Substitutions in a nanobody against caspase-10

The target was a portion of caspase-10 (isoform X2, from Amniota), a protease involved in apoptosis. The site spanned helices and loops, mixing hydrophobic side chains with acidic ones. All structures and binding effects here were computed, and would need confirming by experiment.

Target sequence: MSSRNQSWIFGPEDNGREKLRRRLLSIDSNLGDLEVQKLKFLCRDFVPHKKLEKASSALDIFDHLINEELLSEEDTFLLAELLYIMKQNSLLRHLGYTKEQVKGLLPTRKQVSPFRL

Starting nanobody, numbered sequentially like the target: EVQLVESGGGLVQAGGSLGLSCSASGLDISNHAMGWYRQAPGKQREFVARIYSRGLTFYADTVKGRFTISRDNAKNTVYLQMNSLKPEDTAVYYCSSLQQGGGNYWGQGTLVTVSS

Predicted complex (target, then binder):
């Protein structure tokens, strides 16, 4: 009984990381090819271009954000901002944010068109 | 009770420098993204800088190269060093803690006035 609690990935200390992974998988399942292209465009200042070219899913991009320390179980605000900009407001709840929380933290001058297309 | 208290604001001439501090109590900043925002009179609040829990930083384009955000987790304090100040930087500067699932926390703000 007690041997199953020793430093297993499903222990209490890993709950936040597993919760984040589940949320990211759920978000990815709701982002199609068009949304992935938008995400690549938005991430050009955060993720090396070569890695963005190779990304085939939102999960690939999320992994790069984790590697750049822009996404973690305790710090998901950049992803929330990206989802808001992409008009994916229903997905904000997967990260525990409301539309209003994120809107209040965004740059006001470029909320509609912060990106160069 | 979480409190964020900004300090260091004041009047400075264009081209000058000013350092802001944000002291947190009731919250351990070591696990959270922290940010600086500003609001000029009659304008909406705008993003200035963010520092993530592991020390990576992100800046608004309008302040890149002039402003530096940093953190001292041992003092539970976040800083904003502002160099090459312009009159357009005049605003009330707010510190904020960015939290998943909880409410965002905001300080009361500190006024920075840049005269020409």
């Amino acid at each position: 009984m007690s041997s199953r609690n020793q430093s297993w990935i499903f222990g209490p200390e890993d709950n936040g990381r597993e919760k984040l992974r589940r949320r990211l998988l759920s978000i990815d399942s709701n982002l199609g090819d068009l949304e992935v292209q938008k995400l690549k465009f938005l991430c050009r200042d955060f993720v090396p271009h070569k890695k963005l070219e190779k990304a085939s899913s939102a999960l690939d991009i999320f992994d790069h954000l984790i590697n750049e320390e822009l996404l973690s179980e305790e710090d998901t605000f950049l992803l929330a901002e990206l989802l808001y900009i992409m008009k994916q407001n229903s997905l904000l709840r997967h990260l525990g944010y409301t539309k209003e929380q994120v809107k209040g933290l965004l740059p006001t001058r470029k909320q509609v068109s912060p990106f160069r297309l | 009770e979480v409190q964020l208290v900004e300090s260091g604001g004041g009047l400075v001439q264009a081209g000058g420098s000013l350092g802001l501090s944000c002291s947190a109590s009731g919250l351990d900043i070591s696990n959270h993204a922290m940010g600086w925002y500003r609001q000029a009179p009659g304008k909406q609040r705008e993003f200035v800088a963010r520092i993530y829990s592991r020390g990576l930083t992100f800046y608004a384009d309008t302040v890149k190269g002039r402003f530096t955000i940093s953190r001292d987790n041992a003092k539970n304090t976040v800083y904003l060093q502002m160099n090459s100040l312009k009159p357009e930087d005049t605003a009330v500067y707010y510190c904020s803690s960015l939290q998943q699932g909880g409410g965002n926390y905001w300080g009361q703000g500190t006024l920075v006035t840049v005269s020409s």

In the starting model, the binder's CDR2 met target F46, E69, F77, L78 and E81, while CDR1 touched target E74. CDR3 reached target F77, L95, G96, Q101 and L105, and the framework covered target L105 and P107. Each mutant was compared with the parent sequence, the best design up to that point, and only improvements were carried forward.

When F58K was introduced into CDR2, predicted binding held steady. The phenylalanine had rested on target F46, whereas the lysine formed a salt bridge with target E81, apparently an even trade. The parent sequence kept F58.

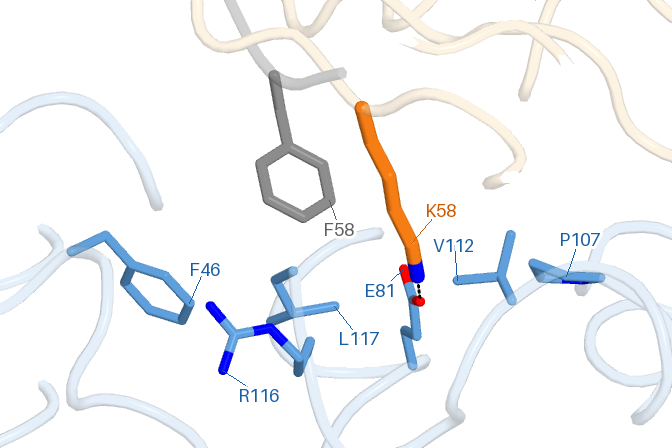
Binder F58K with target residues including F46 and E81, the old side chain in gray, the new in orange and the target in blue. Here and below, any dashes link polar atoms that lie close in one sampled model; a bond that most other predictions lack is treated as absent in the text.

For the mutant with R50Y, L56M, F58Q and G101R, binding was expected to be weaker. Binder R50 had lain against target F77 and paired with E81, binder F58 had met target F46, and binder G101 had shared a backbone hydrogen bond with target G96. The mutant could not be placed reliably, leaving the cause open.

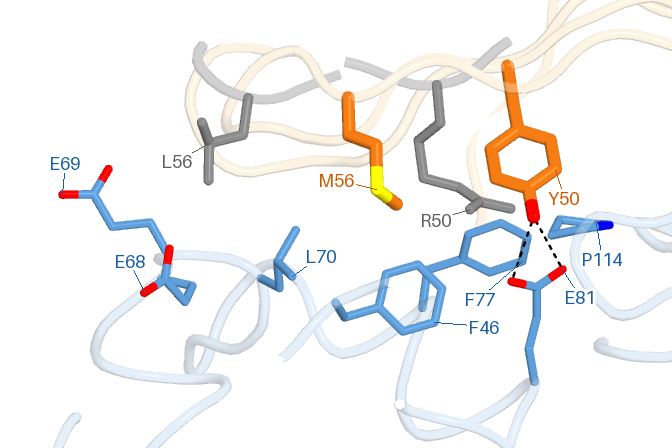
Binder R50Y and L56M with target F46, L70, F77 and E81.

According to the prediction, H32N, L98P, Q100P and G101N made the binder far better at holding the target. In CDR3, P98 kept the contacts with target F77 and L105, position 100 moved from target L95 to G96 and Y97, and N101 preserved the backbone bond to target G96. In CDR1, N32 only grazed target D75. Binder Y52 also gained packing on target E81, and binder Q99 a backbone hydrogen bond to target Q101. Proline restricts backbone motion and may have held CDR3 in a suitable shape, though no substitution was isolated. This mutant became the parent sequence.

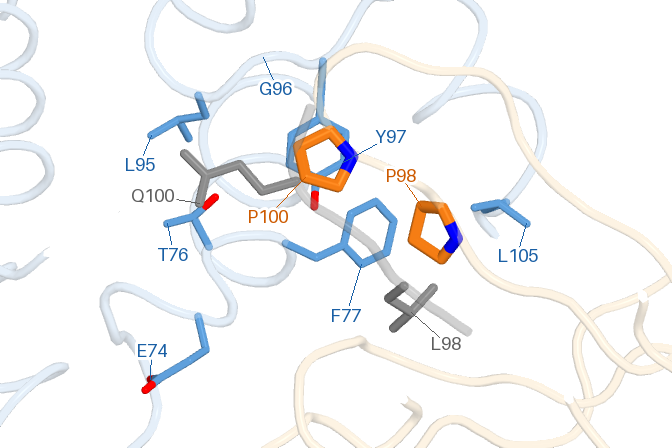
Binder Q100P and L98P with target F77, G96, Y97 and L105.

With N31L, Y52K, R54K and L56F, predicted affinity decreased sharply, and no dependable pose emerged. In the parent sequence, binder Y52 had packed against target L78 and hydrogen-bonded to E81, while binder N31, R54 and L56 had met target E74, E69 and L70, respectively. Losing the tyrosine was one plausible cause.

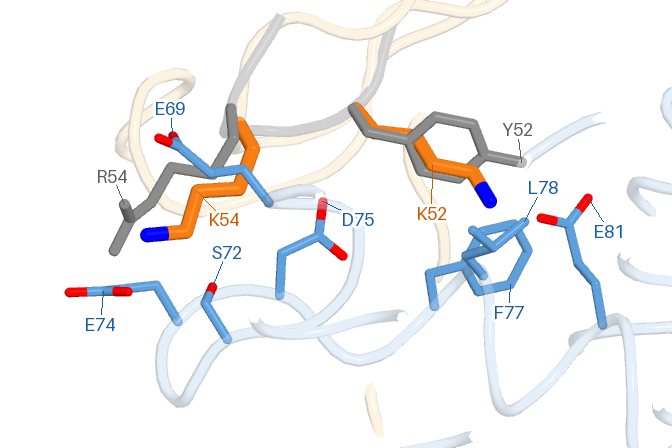
Binder Y52K and R54K, overlaid on the earlier pose, with target E69, L78 and E81.

Introducing Y52W, Q99H and P100Y greatly lowered predicted affinity and left the binder's placement uncertain. Tryptophan lacks the hydroxyl that binder Y52 could offer target E81, and tyrosine replaced the compact proline against target G96 and Y97. Either larger ring may have fitted poorly.

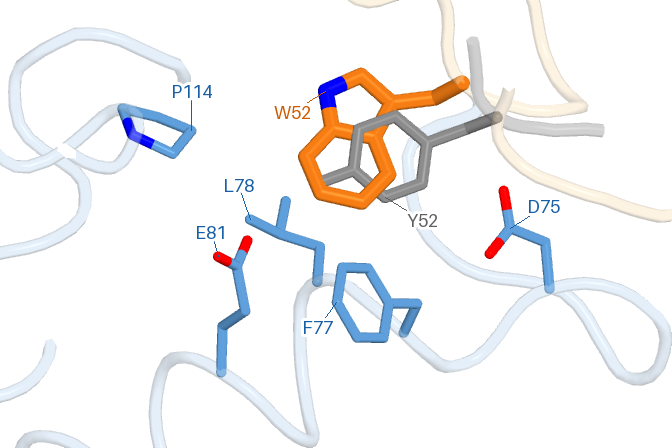
Binder Y52W with target F77, L78 and E81.

When P100S was introduced alone, predicted binding declined. Serine still lay against target G96 and Y97, and binder F58 gained contact with target F115, but binder N104 lost its hydrogen bond to the backbone of target Q101. This suggested that the proline helped position the rest of CDR3.

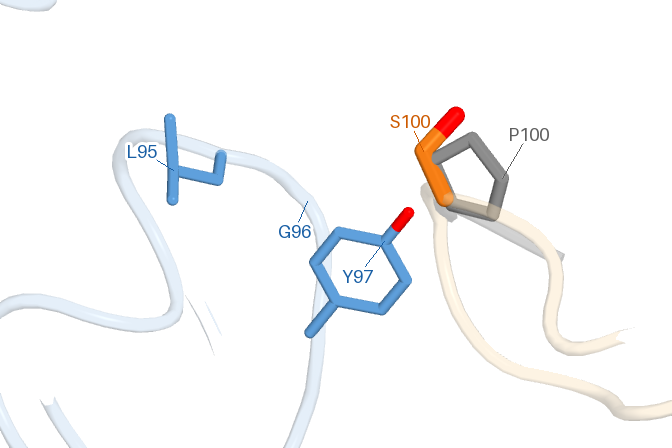
Binder P100S with target L95, G96 and Y97.

The mutant with N31Q, R50F, F58L and G102R was expected to bind more weakly than the parent sequence. Binder Q31 still met target E74, and binder F50 kept target F77 but lost the polar links to E81 and L105. Binder positions 58 and 102 let go of target P114 and Q101, and binder A33, F47 and D61 also lost contacts, so the cost may have been widely spread.

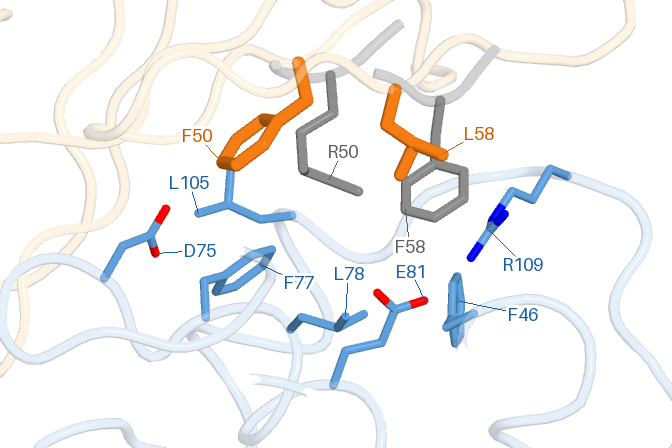
Binder R50F and F58L with target F46, F77, E81 and L105.

In the prediction, N31S, N32R, Y52E and P98L made the binder much worse at holding the target. No trustworthy pose was found, but glutamate at binder position 52 would have replaced an aromatic ring with a negative charge beside target E81, inviting repulsion.

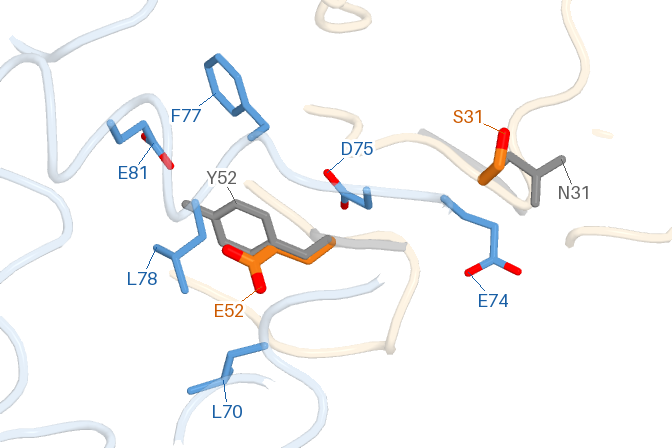
Binder Y52E and N31S, overlaid on the earlier pose, with target E74, L78 and E81.

With N32H, N101E and G103K, computed affinity fell steeply. Binder E101 retained the backbone bond to target G96, while binder H32 and K103, like their predecessors, only brushed the target. The contacts did not explain the drop.

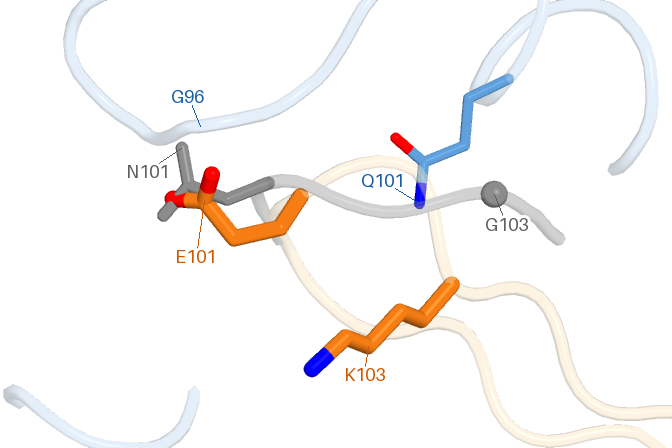
Binder N101E and G103K with target G96 and Q101.

Introducing N31K, F58K and Q99V raised predicted affinity. Binder position 58 exchanged packing on target P114 for a salt bridge with E81. Binder K31 stayed against target E74 and binder V99 kept the backbone bond to target Q101, although binder D61 lost touch with target V112. Added positive charge plausibly suited this acidic surface, but F58K alone had been neutral in the starting design and could not simply take the credit. All three entered the parent sequence.

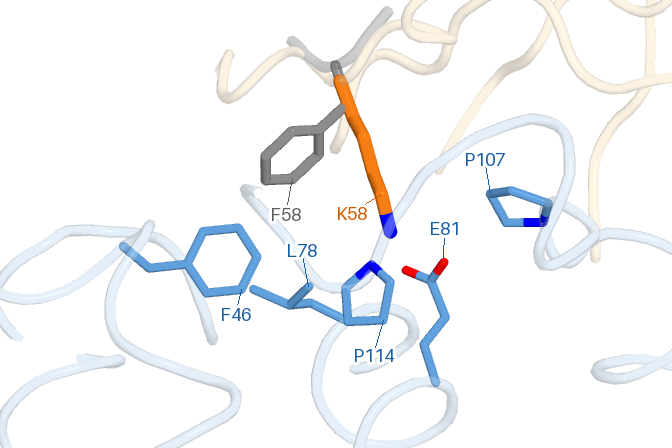
Binder F58K with target F46, E81 and P114.

When R50H, Y52S, S53H and N104E were introduced, predicted binding declined severely, with no reliable pose. All four original residues had made hydrogen bonds: binder R50 to the backbone of target L105, Y52 to target E81, S53 to target D75, and N104 to target Q101. Much of the polar network was probably disturbed at once.

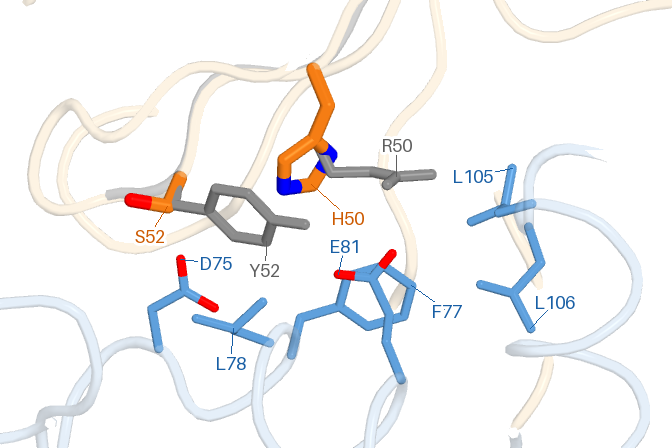
Binder R50H and Y52S, overlaid on the earlier pose, with target F77, E81 and L105.

For the mutant with N32F, A33I and S96P, weaker binding was expected. Binder F32 still skimmed target D75, I33 stayed on target F77, and P96 made fuller contact with target L105. In CDR2, however, Y52 lost its packing on target E81, R54 its salt bridge with target E69, and L56 its contact with target F46. Extra bulk in CDR1 may have displaced the neighbouring loop.

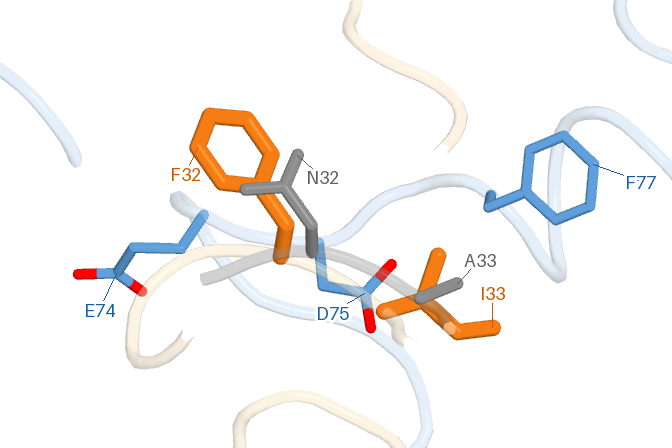
Binder A33I and N32F with target E74, D75 and F77.

According to the prediction, Y52H alone made the binder far worse at holding the target. Histidine still touched target F77 and L78, and binder L56 gained contact with target L78, but the tyrosine's packing and hydrogen bond with target E81 disappeared. The shorter side chain apparently could not span both the hydrophobic patch and the carboxylate, which fitted the poor results of the other mutants lacking Y52.

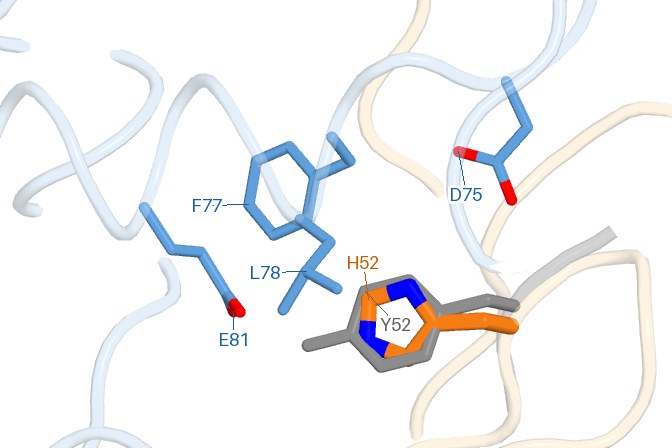
Binder Y52H with target D75, F77, L78 and E81.

With S97T, N101L, G103L and N104D in CDR3, predicted affinity decreased greatly, and the pose was unresolved. Binder N101 had bonded to the backbone of target G96, and binder N104 to that of target Q101. Aspartate lacks asparagine's side-chain hydrogen-bond donor, one possible contributor.

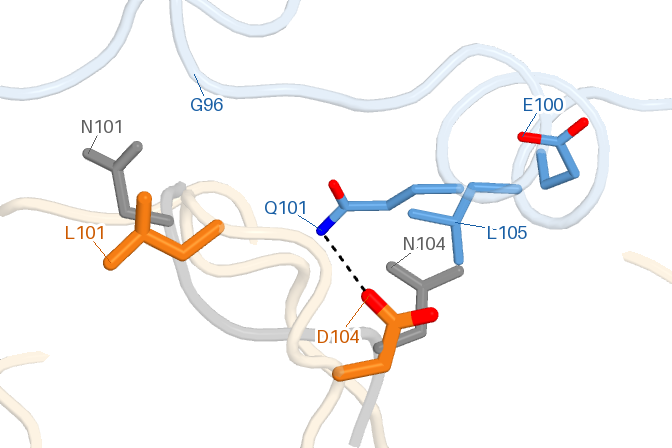
Binder N104D and N101L with target G96, E100, Q101 and L105.

Introducing R50N, V99T and G103E lowered computed affinity sharply. The short N50 of the binder scarcely reached target F77 and E81, giving up the arginine's packing and polar bonds. Binder T99 and E103 made backbone bonds to target Q101, but binder N101 lost its bond to target G96. Either loop could have been responsible.

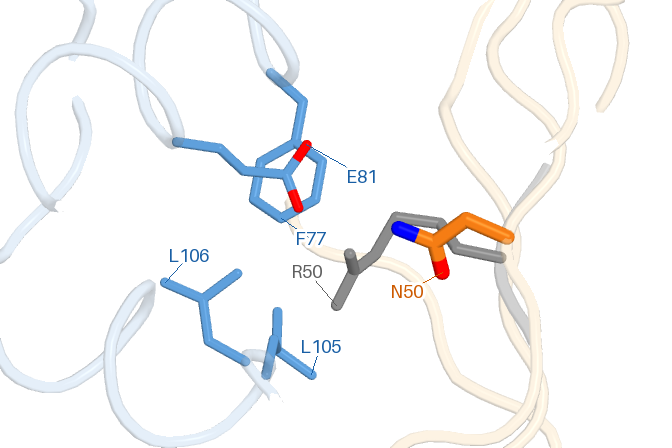
Binder R50N with target F77, E81 and L105.

When K31Y was introduced into CDR1, predicted binding declined steeply. The lysine had lain against target E74, while the mutant gave no credible pose. Asparagine and glutamine had also made that contact, so a bulky ring may have mattered as well as the lost charge.

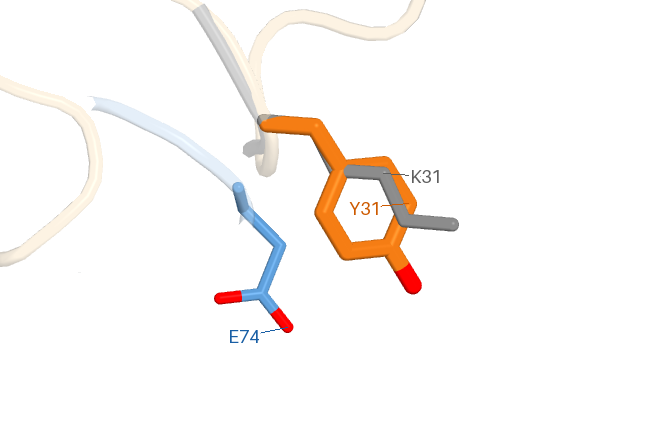
Binder K31Y, overlaid on the earlier pose, with target E74.

For the G102S mutant, binding was expected to be stronger. This CDR3 glycine had only brushed target Q101, and serine made no lasting contact, so the contacts did not account for the gain. Reduced loop flexibility was one possibility. S102 joined the parent sequence.

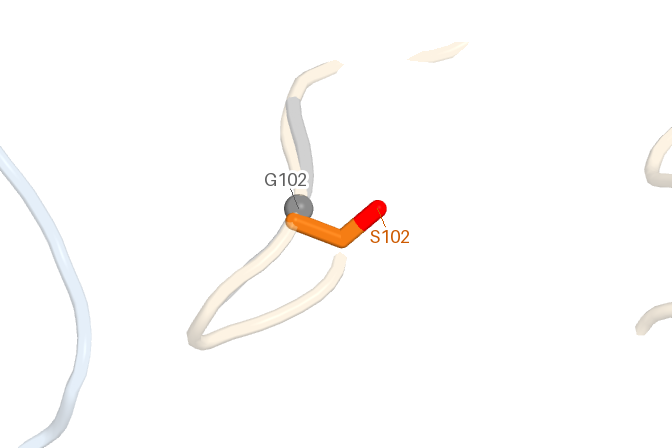
Binder G102S, with no target residue close enough to draw.

In the prediction, R50F left the binder about equally able to hold the target. Phenylalanine kept the packing on target F77 but lost the salt bridge with target E81 and the bond to the backbone of target L105. The pose shifted, and binder F47 gained a backbone hydrogen bond to target Q111, perhaps in compensation. The arginine's charge thus seemed dispensable here, though the parent sequence kept R50.

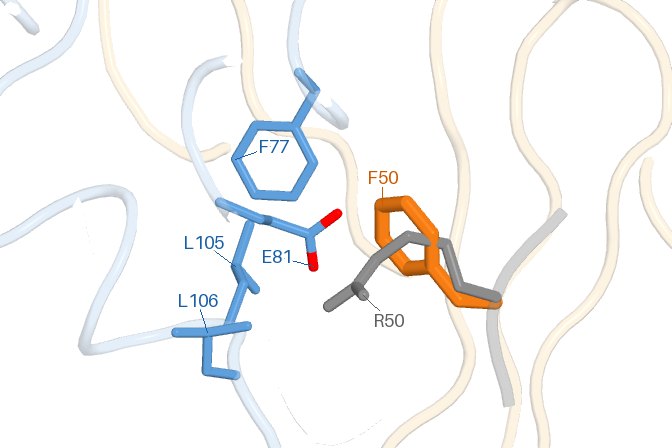
Binder R50F with target F77, E81 and L105.

The best design carried N31K, H32N, F58K, L98P, Q99V, Q100P, G101N and G102S. It was predicted to bind far better than the starting nanobody, with a confidently modelled interface.

Final sequence: EVQLVESGGGLVQAGGSLGLSCSASGLDISKNAMGWYRQAPGKQREFVARIYSRGLTKYADTVKGRFTISRDNAKNTVYLQMNSLKPEDTAVYYCSSPVPNSGNYWGQGTLVTVSS

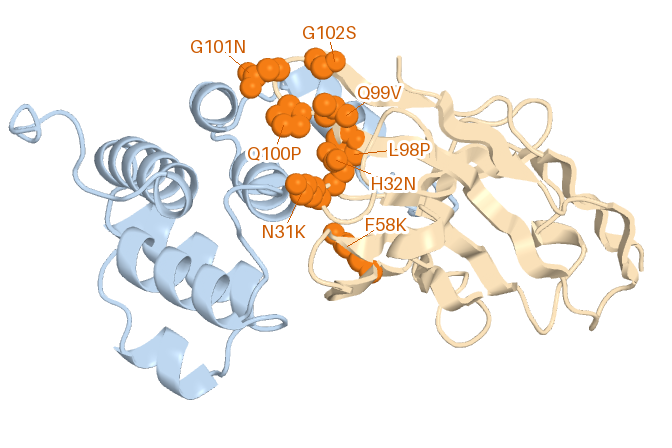
The final complex, with the target in pale blue, the binder in pale orange and side chains that differ from the start as orange spheres.

Overall, the predictions favored a binder that covered target F77, L78 and L105 while offering polar partners to the surrounding acids. The clearest preference was for tyrosine at binder position 52, which combined packing with a hydrogen bond to target E81. Binder position 50 appeared to need enough reach to cover target F77, with arginine or, in the final background, phenylalanine. Around these, binder K31, S53, R54 and K58 met target E74, D75, E69 and E81, respectively, while framework Y37 and W106 lay against target L105.

In CDR3, the predictions favored proline at 100, alongside P98, and serine at 102, with binder positions 99, 101 and 104 hydrogen-bonding to target G96 or Q101. They disfavored replacing Y52, placing tyrosine at 31 and exchanging P100 for serine. Less certainly, because these came only in combination, they also argued against a short side chain at binder position 50, added bulk at 32 and 33, and replacing G103.